# An antibody against a glutaredoxin family protein

A tyrosine in a loop, just past a helix rich in lysine and arginine, was the most distinctive residue of this site. The target was a glutaredoxin family protein from a Spirochaetales bacterium, and the binder was an antibody Fv. All structures were predictions, and every change in binding came from a model's assessment of them rather than from measurement.

Target: MIDRAYFDRSGATEGDPKVYLYALSDCEHCRAGMAYLDAHRIPYRYVYVDQLPPEVRINFKKEVGRRFYRNLLFPMLELPNGELLFGFEEPIWREKLDLPSL

Starting design: VH: QVQLQQSGAELVRPGTSVKVSCKASGYTFTDYAMEWIKQRPGQGLEWIGVIDPENGLKNYNEKFRVKATLTADKSSSTAYMQLSSLTSDDSAVYFCARYDFDYWGQGTLVTVSA VL: DIVMTQAAPSVPVTPGESVSISCRSSKSLLQSDGDNELFWFLQRPGQSPQVLIYRALVRDSGVPDRFSGSGSGTAFTLRISRVEAEDVGVYYCMQALQSPPTFGSGTRLEIK

Predicted structure:
């Protein structure tokens, strides 16, 4: 996984991060995921993976790919237990974050 | 030290089957997918498919979907590739390689001869 | 399938000089995260292929810095400076953007 120091951005909600978000800087689904976390007042930090040094990004992709052998789908949400969610899917995020329906 | 040790050369007859093994050591076998690659003289390298040894999920190059069957045995840290209905076109060296192609087995020569 | 083209089947070189090996793809290999999903391998005589360069740019651990990768999109280059006798073999490019991964036909490096 990536050193927490690279998560230099925070969501709209103050406080210790509950989750960590891996995003791309030009990504509609990433913006939707961030908006969802903000709307539910979940504190999080995030990183733009496309803005990382190439070696850091490539090593991260190798680490995640070895566990899941999958195309990386952005955004990725790292839950408190270390589980990764791939892509923004509201029903899955709602269940995994124990959030009410809207 | 990561090592992928493949089974020895095979000389087999057309129409039969062969099973190539790839024994992994030096890492946690279920943490990496295992890739299989074919090399014929003068025809370069062809990707056959991949198996995730944790859950048994597979993805095949369509060209090899009927020809090859990939399996993995967690208890022995060994991946297998079975080739069926062998023809002379199947004569090649076959490699296993760990995801992201960072370690390769030594290769297994399969010769299909009447 | 994405077609990988290595136009030169062989490249002669004098030890100590530099050489470049070219690879082209039939589609852009540029991923949305900014990486090109292009790999370089060396197969020495009688040996298995070994990865040299991940994703166009990053050397594998233990690969000498005289090997470097460049390019983006559909055109890629492997440069080998100060060529040594141990560099003899066949160099393959490979794309891993879409399944199935596909290899170029190889370029043999030959000492003059």
């Amino acid at each position: 996984m990536i050193d927490r120091a690279y998560f230099d951005r925070s969501g709209a909600t103050e406080g210790d991060p509950k989750v960590y978000l891996y995003a791309l800087s030009d990504c509609e689904h990433c913006r939707a995921g961030m908006a969802y976390l903000d709307a539910h007042r979940i504190p999080y930090r995030y990183v733009y993976v496309d803005q990382l040094p190439p070696e850091v990004r490539i090593n991260f992709k190798k680490e995640v790919g070895r566990r899941f052998y999958r195309n990386l789908l952005f955004p990725m949400l790292e839950l408190p237990n270390g589980e990764l969610l791939f892509g923004f899917e509201e029903p899955i995020w709602r269940e995994k974050l124990d959030l009410p329906s809207l | 030290q990561v090592q992928l040790q493949q089974s020895g050369a095979e000389l087999v007859r057309p129409g039969t089957s062969v099973k190539v093994s790839c024994k992994a050591s030096g890492y946690t076998f279920t943490d990496y997918a295992m890739e299989w690659i074919k090399q014929r003289p003068g025809q370069g390298l062809e990707w056959i498919g991949v198996i995730d040894p944790e859950n048994g999920l597979k993805n095949y190059n369509e060209k090899f979907r009927v020809k090859a069957t990939l399996t993995a045995d967690k208890s022995s840290s060994t991946a297998y590739m079975q080739l069926s209905s062998l023809t002379s076109d199947d004569s090649a060296v076959y490699f296993c390689a760990r995801y992201d192609f960072d370690y390769w087995g030594q290769g297994t020569l399969v010769t299909v001869s009447a | 399938d994405i077609v990988m083209t290595q136009a030169a089947p062989s490249v002669p070189v004098t030890p100590g000089e530099s050489v470049s090996i070219s690879c082209r793809s039939s589609k852009s290999l540029l991923q949305s995260d900014g990486d090109n999903e292009l790999f370089w391998f060396l197969q020495r005589p009688g040996q298995s292929p070994q990865v040299l360069i991940y994703r166009a740019l990053v050397r594998d651990s233990g690969v000498p810095d005289r090997f470097s990768g460049s390019g983006s999109g559909t055109a890629f280059t492997l440069r080998i400076s100060r060529v040594e006798a141990e560099d003899v073999g066949v160099y393959y490019c490979m794309q891993a953007l879409q399944s199935p991964p596909t290899f170029g036909s190889g370029t043999r490096l030959e000492i003059k």

Numbering runs sequentially along each chain. H: and L: mark the antibody's heavy and light chains, and residues without a prefix belong to the target. The heavy chain faced the tyrosine, Y69, and nearby R66, while acidic light-chain residues faced R57 and K61. Each trial was compared with the template, the best design up to that point.

## CDR-H1 and the light-chain loops

Trial 1 changed D to N at position H:31, A to P at position H:33 and A to R at position L:96. The aspartate had formed a salt bridge with R66, H:A33 had rested against Y69, and L:A96 in CDR-L3 had no lasting contact. Predicted binding improved, and this became the template. H:N31 made a backbone hydrogen bond to R66, H:P33 lay against both R66 and Y69, and L:R96 hydrogen-bonded to Y69. Enclosing the tyrosine more fully probably outweighed the lost salt bridge, though no one mutation could be credited.

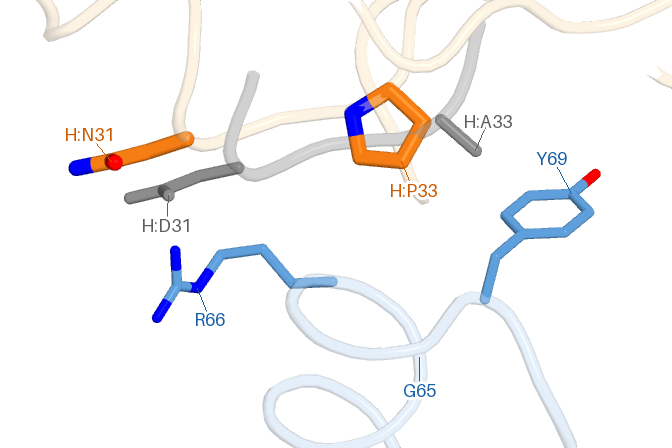
A to P at position H:33 and D to N at position H:31, with old side chains in gray, new ones in orange, and the target's G65, R66 and Y69 in blue. Dashes in these pictures mark polar contacts in a single prediction; the text counts only contacts that most of the models share.

Trial 2 changed P to V at position H:33, against R66 and Y69, and D to E at position L:35, the CDR-L1 residue that paired with R57 and K61. The variant ranked far worse. No reliable complex was predicted, so its contacts were unknown. Since glutamate kept the charge, side-chain length or the loss of proline's rigidity may have mattered.

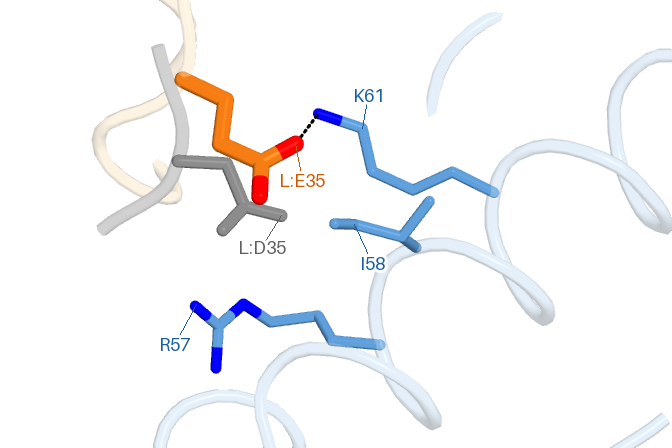
D to E at position L:35, near R57, I58 and K61.

Trial 3 changed N back to D at position H:31, bonded to R66, and R to L at position L:96, bonded to Y69. Computed binding went down sharply. H:D31 kept the backbone hydrogen bond, but L:L96 only grazed N71. Leucine's side chain cannot form hydrogen bonds, so the lost link to Y69 was the likelier cause.

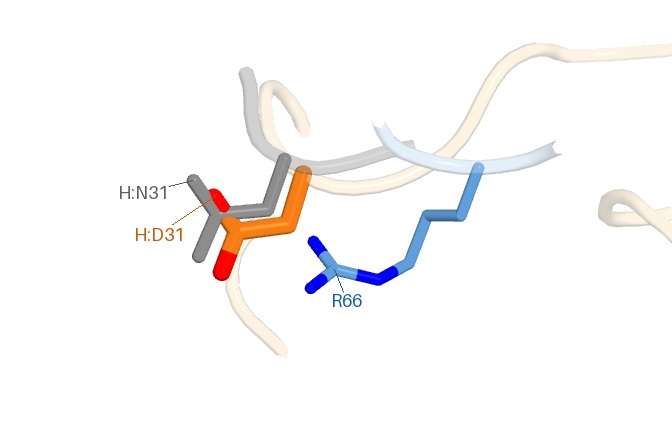
N to D at position H:31, beside R66.

Trial 4 changed P to Y at position H:33, D to M at position H:102 and D to Y at position L:35. The proline had touched R66 and Y69, H:D102 had paired with K62, and L:D35 with R57 and K61. The combination was predicted to be very harmful, and the model could not place the antibody with confidence. Removing acids from a basic surface while adding bulk beside Y69 plausibly spoiled both charge and fit.

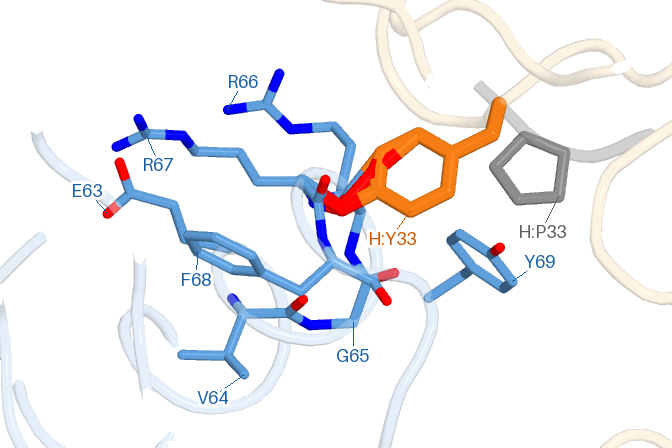
P to Y at position H:33, beside the target stretch from E63 to Y69.

## The charged and polar contacts

Trial 5 changed D to G at position L:33 and D to H at position L:35. Both aspartates had touched R57 and formed salt bridges with K61, and L:D35 had also paired with R57. The result was far inferior by the score, with no dependable binding geometry. Glycine and a mostly neutral histidine would offer these positive side chains little charge compensation.

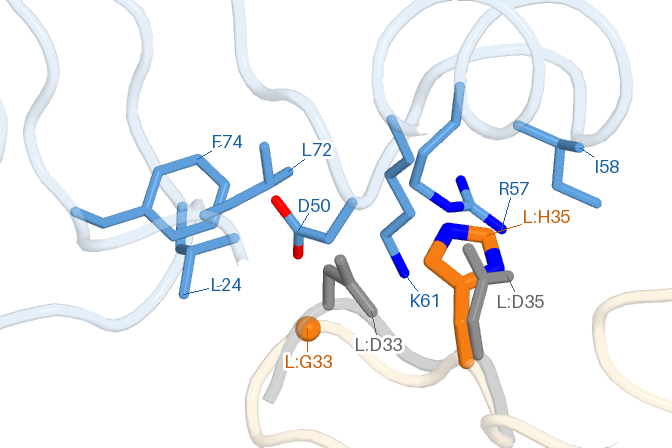
D to G at position L:33 and D to H at position L:35, overlaid on the earlier pose near R57, I58 and K61.

Trial 6 changed D to Y at position H:100, which had brushed K62 from CDR-H3, and R to Y at position L:96, a hydrogen-bond partner of Y69. Predicted binding was greatly reduced, and the complex was too uncertain to interpret. The rigid rings may have fitted poorly where an acid and a flexible arginine had been.

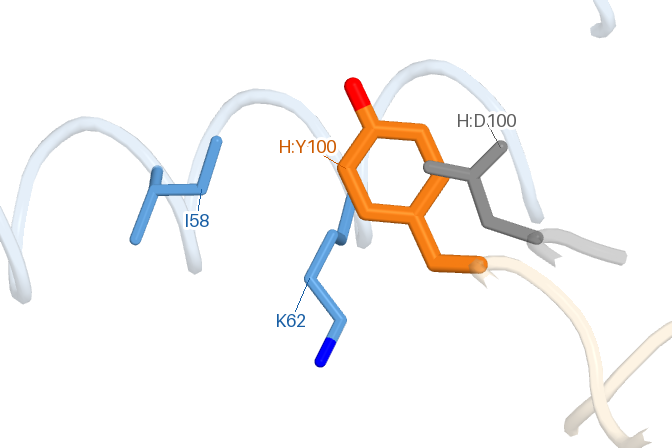
D to Y at position H:100, near I58 and K62.

Trial 7 changed E to Y at position H:35 and Q to F at position L:31. The glutamate had hydrogen-bonded to Y69, and the glutamine had lightly touched N71. This design ranked much worse and yielded no trustworthy pose. A carboxylate is a strong acceptor for a tyrosine hydroxyl, and a bulky ring was probably a poor substitute.

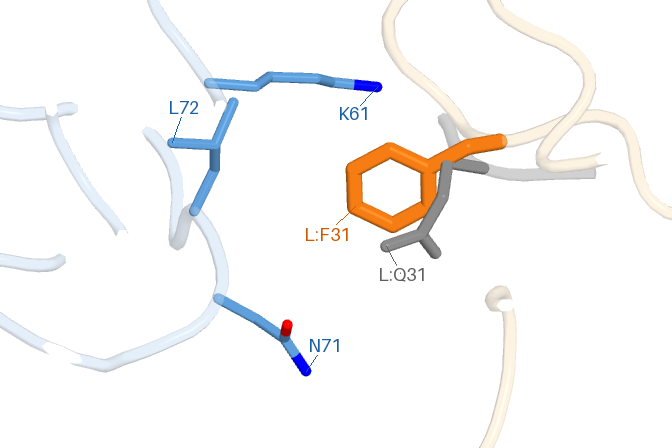
Q to F at position L:31, near K61, N71 and L72.

Trial 8 changed S to N at position L:32, D to E at position L:33 and R to Y at position L:96. The old residues had, respectively, skimmed the target's L24, paired with K61 and bonded to Y69. Computed binding fell steeply, and the antibody's placement was uncertain. L:Y96, shared with trial 6, was one suspect, but the longer CDR-L1 side chains could also have contributed.

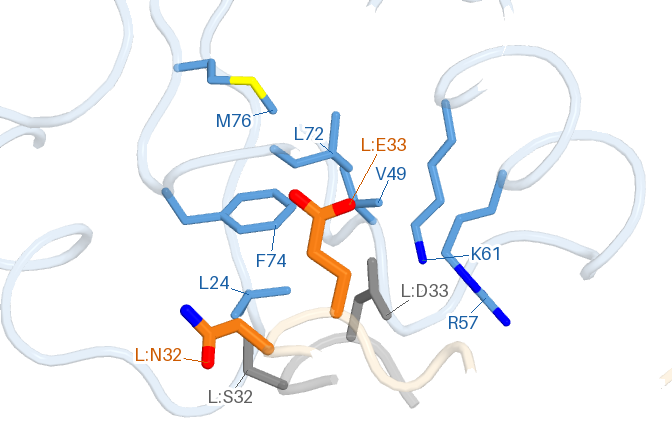
D to E at position L:33 and S to N at position L:32, overlaid on the earlier pose near L24, R57 and K61.

Trial 9 changed E to Q at position H:35, bonded to Y69, and D to Y at position L:35, paired with R57 and K61. These mutations were predicted to be strongly harmful, leaving no credible complex. Glutamine kept glutamate's shape but not its charge, while tyrosine could form no salt bridges, so either loss might have been responsible.

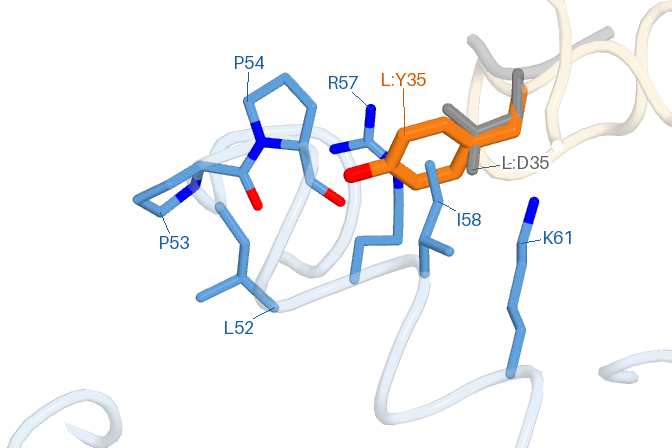
D to Y at position L:35, overlaid on the earlier pose near R57, I58 and K61.

## The surroundings of K62 and Y69

Trial 10 changed Y to F at position H:99 and Y to N at position L:54. H:Y99 in CDR-H3 had lain across K62, G65, R66 and Y69, while L:Y54 in the framework had grazed I58 and K62. The design was superior by the score and became the template. H:F99 still covered G65, R66 and Y69, L:N54 kept the faint contacts, and L:D60 in CDR-L2 gained a salt bridge with K62. The smaller side chains may have let that lysine reach the aspartate.

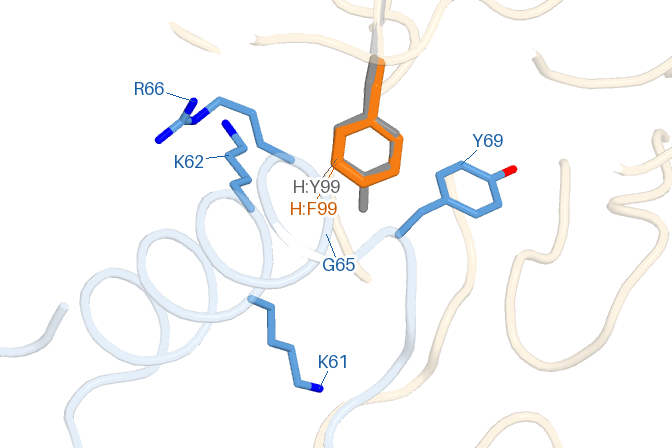
Y to F at position H:99, beside K62, G65, R66 and Y69.

Trial 11 changed D to L at position H:52, a CDR-H2 residue without stable contacts, and Q to E at position L:31, which had brushed K61 and N71. Computed binding went up, and both mutations entered the template. H:L52 settled against Y69, whereas L:E31 only skimmed N71, and L:D33 lost a backbone hydrogen bond to R57. Extra cover for the tyrosine was the visible gain, although added negative charge near the basic helix may also have helped.

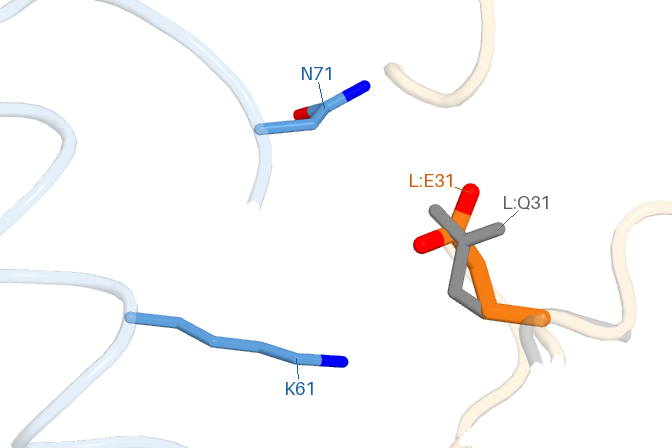
Q to E at position L:31, near K61 and N71.

Trial 12 changed L to R at both position H:52 and position L:97. The first leucine had rested on Y69, and the second had made a backbone hydrogen bond to N71. Predicted binding was essentially unchanged, so the template stayed. H:R52 lay against F68 and Y69 and bonded to the backbone of R67, while L:R97 kept only a slight touch on N71. Gains and losses may have cancelled, with arginine's long stem covering Y69 much as leucine had.

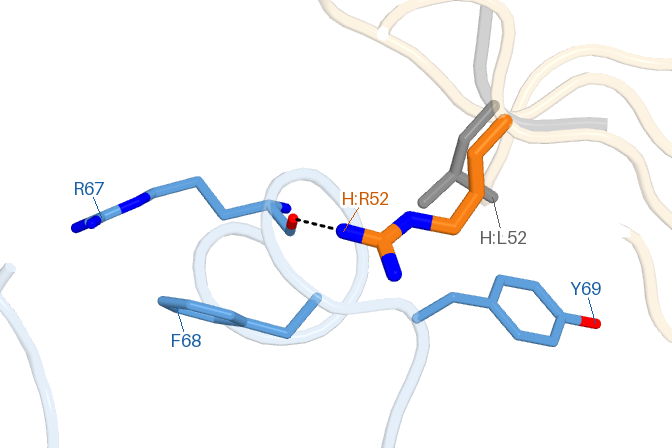
L to R at position H:52, beside R67, F68 and Y69.

Trial 13 changed F to L at position H:99, which by now spanned K62, G65, R66 and Y69, and D to T at position L:60, paired with K62. It ranked far below the template. H:L99 no longer reached K62, L:T60 made no lasting contact, and H:E35 stopped packing against Y69. Weaker engagement of K62 and looser packing around the tyrosine probably outweighed a backbone hydrogen bond regained by L:D33.

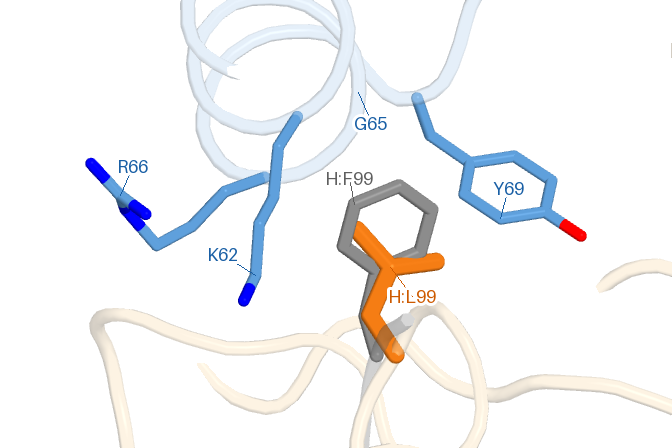
F to L at position H:99, near K62, G65, R66 and Y69.

Trial 14 changed F to Y at position H:99, lying across K62, G65, R66 and Y69, and N to Y at position L:54, lightly touching I58 and K62. Predicted binding was reduced. H:Y99 covered the same residues and L:Y54 grazed K62, but the L:D60 salt bridge disappeared. This mirrored trial 10, supporting that pair of mutations without separating their effects.

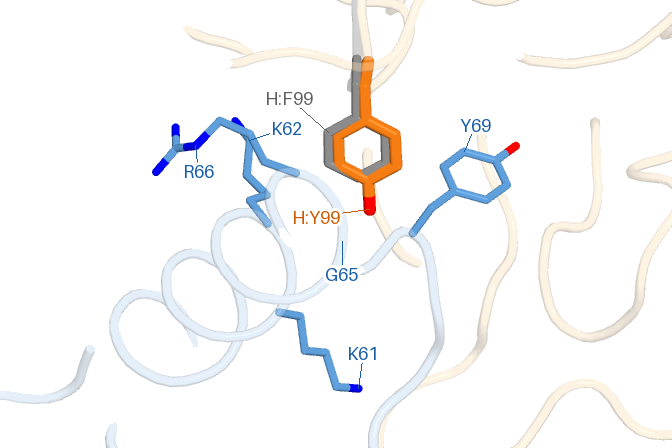
F to Y at position H:99, beside K62, G65, R66 and Y69.

## The helix face and its neighboring loops

Trial 15 changed S to A at position L:32, N to W at position L:54 and V to I at position L:58. The serine had skimmed L24, the asparagine had brushed I58 and K62, and the valine had rested on I58. The set was predicted to be harmless but no improvement, and was not kept. L:A32 and L:I58 preserved the old contacts, while L:W54 lay against K62 and the L:D60 salt bridge vanished. That bridge therefore seemed replaceable, perhaps by a broad ring against the lysine.

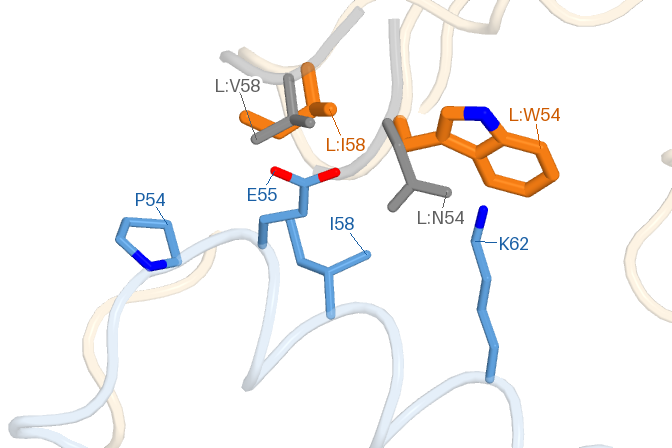
V to I at position L:58 and N to W at position L:54, near E55, I58 and K62.

Trial 16 changed F to Y at position H:99, S to G at position L:32 and D to N at position L:33. The phenylalanine had spanned K62, G65, R66 and Y69, the serine had grazed L24, and the aspartate had touched R57 and paired with K61. Computed binding dropped a long way. H:Y99 and L:G32 kept the old contacts, while L:N33 hydrogen-bonded to R57 and K61 but formed no salt bridge. The missing charge was a likely cause, possibly compounded by the added hydroxyl or a more flexible loop.

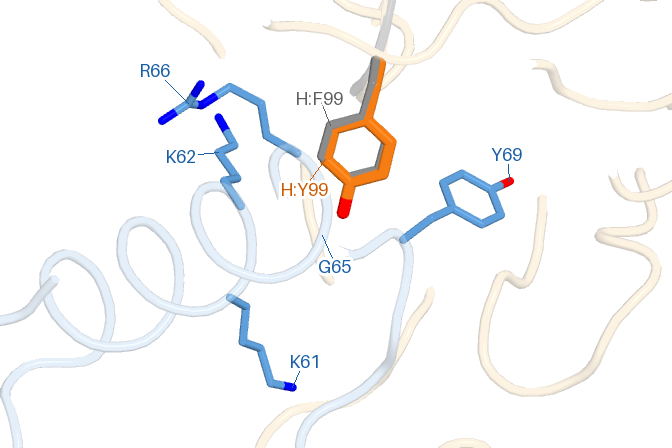
F to Y at position H:99, near K61, K62, G65, R66 and Y69.

Trial 17 changed E to F at position H:35 and F to Q at position H:99. The glutamate had bonded to and touched Y69, and the phenylalanine had covered K62, G65, R66 and Y69. The variant was greatly inferior by the score. H:F35 had no stable contact, and H:Q99 merely brushed G65. The hydrogen bonds from H:N31 to R66, L:R96 to Y69 and L:L97 to N71 also disappeared, suggesting that the whole pocket around the tyrosine had come apart.

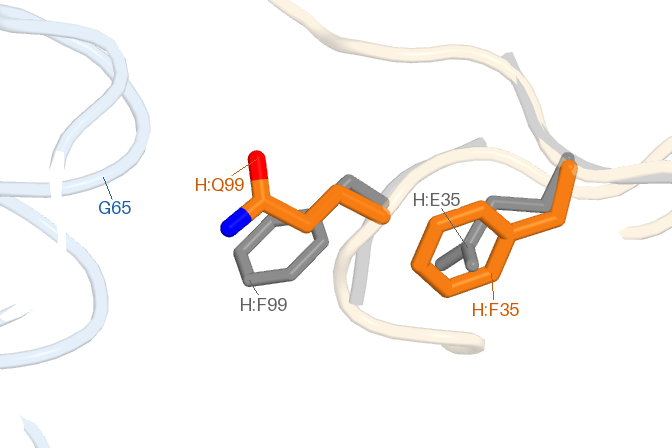
F to Q at position H:99 and E to F at position H:35, near G65, with the old binder overlaid on the new pose.

Trial 18 changed D to Q at position L:33 and D to Y at position L:60, residues that had formed salt bridges with K61 and K62, respectively. The design ranked worse. L:Q33 reached L24, R57, K61, L72 and F74 and hydrogen-bonded to R57 and K61, while L:Y60 only grazed K62. Wider contact apparently did not repay the loss of both charges.

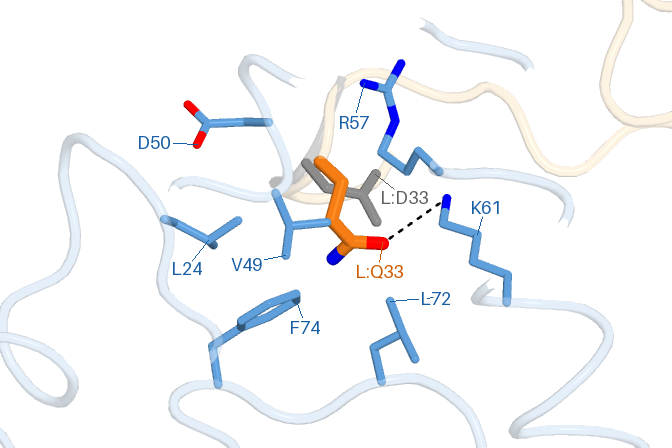
D to Q at position L:33, near L24, R57, K61, L72 and F74.

## What the target wants

The best design was the template from trial 11, carrying the mutations of trials 1, 10 and 11. It ranked far better than the start, and its interface was predicted with confidence.

Final design: VH: QVQLQQSGAELVRPGTSVKVSCKASGYTFTNYPMEWIKQRPGQGLEWIGVILPENGLKNYNEKFRVKATLTADKSSSTAYMQLSSLTSDDSAVYFCARFDFDYWGQGTLVTVSA VL: DIVMTQAAPSVPVTPGESVSISCRSSKSLLESDGDNELFWFLQRPGQSPQVLINRALVRDSGVPDRFSGSGSGTAFTLRISRVEAEDVGVYYCMQRLQSPPTFGSGTRLEIK

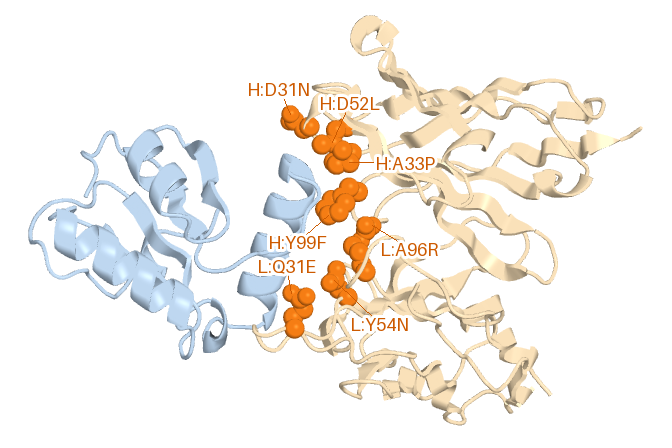
The whole final complex, with the target in pale blue, the binder in pale orange and side chains that differ from the start as orange spheres.

The predictions favored enclosing Y69, with hydrogen bonds from H:E35 and L:R96 and nonpolar cover from H:P33, H:W47, H:V50 and H:L52. Arginine also seemed tolerable at H:52. Phenylalanine suited H:99, where it lay across K62, G65, R66 and Y69, while H:N31 and H:Y32 held R66.

On the basic helix, they favored short acids at L:33 and L:35, joined by L:E37, facing R57 and K61. K62 suited a salt bridge from L:D60 with a small residue at L:54, although a design with tryptophan there ranked similarly. Valine or isoleucine at L:58 covered I58.

The predictions argued against neutralizing or lengthening the aspartates at L:33 and L:35, replacing H:P33 or the hydrogen-bond partners of Y69, and removing the ring at H:99. Because every trial combined mutations, these preferences for individual positions remained inferences.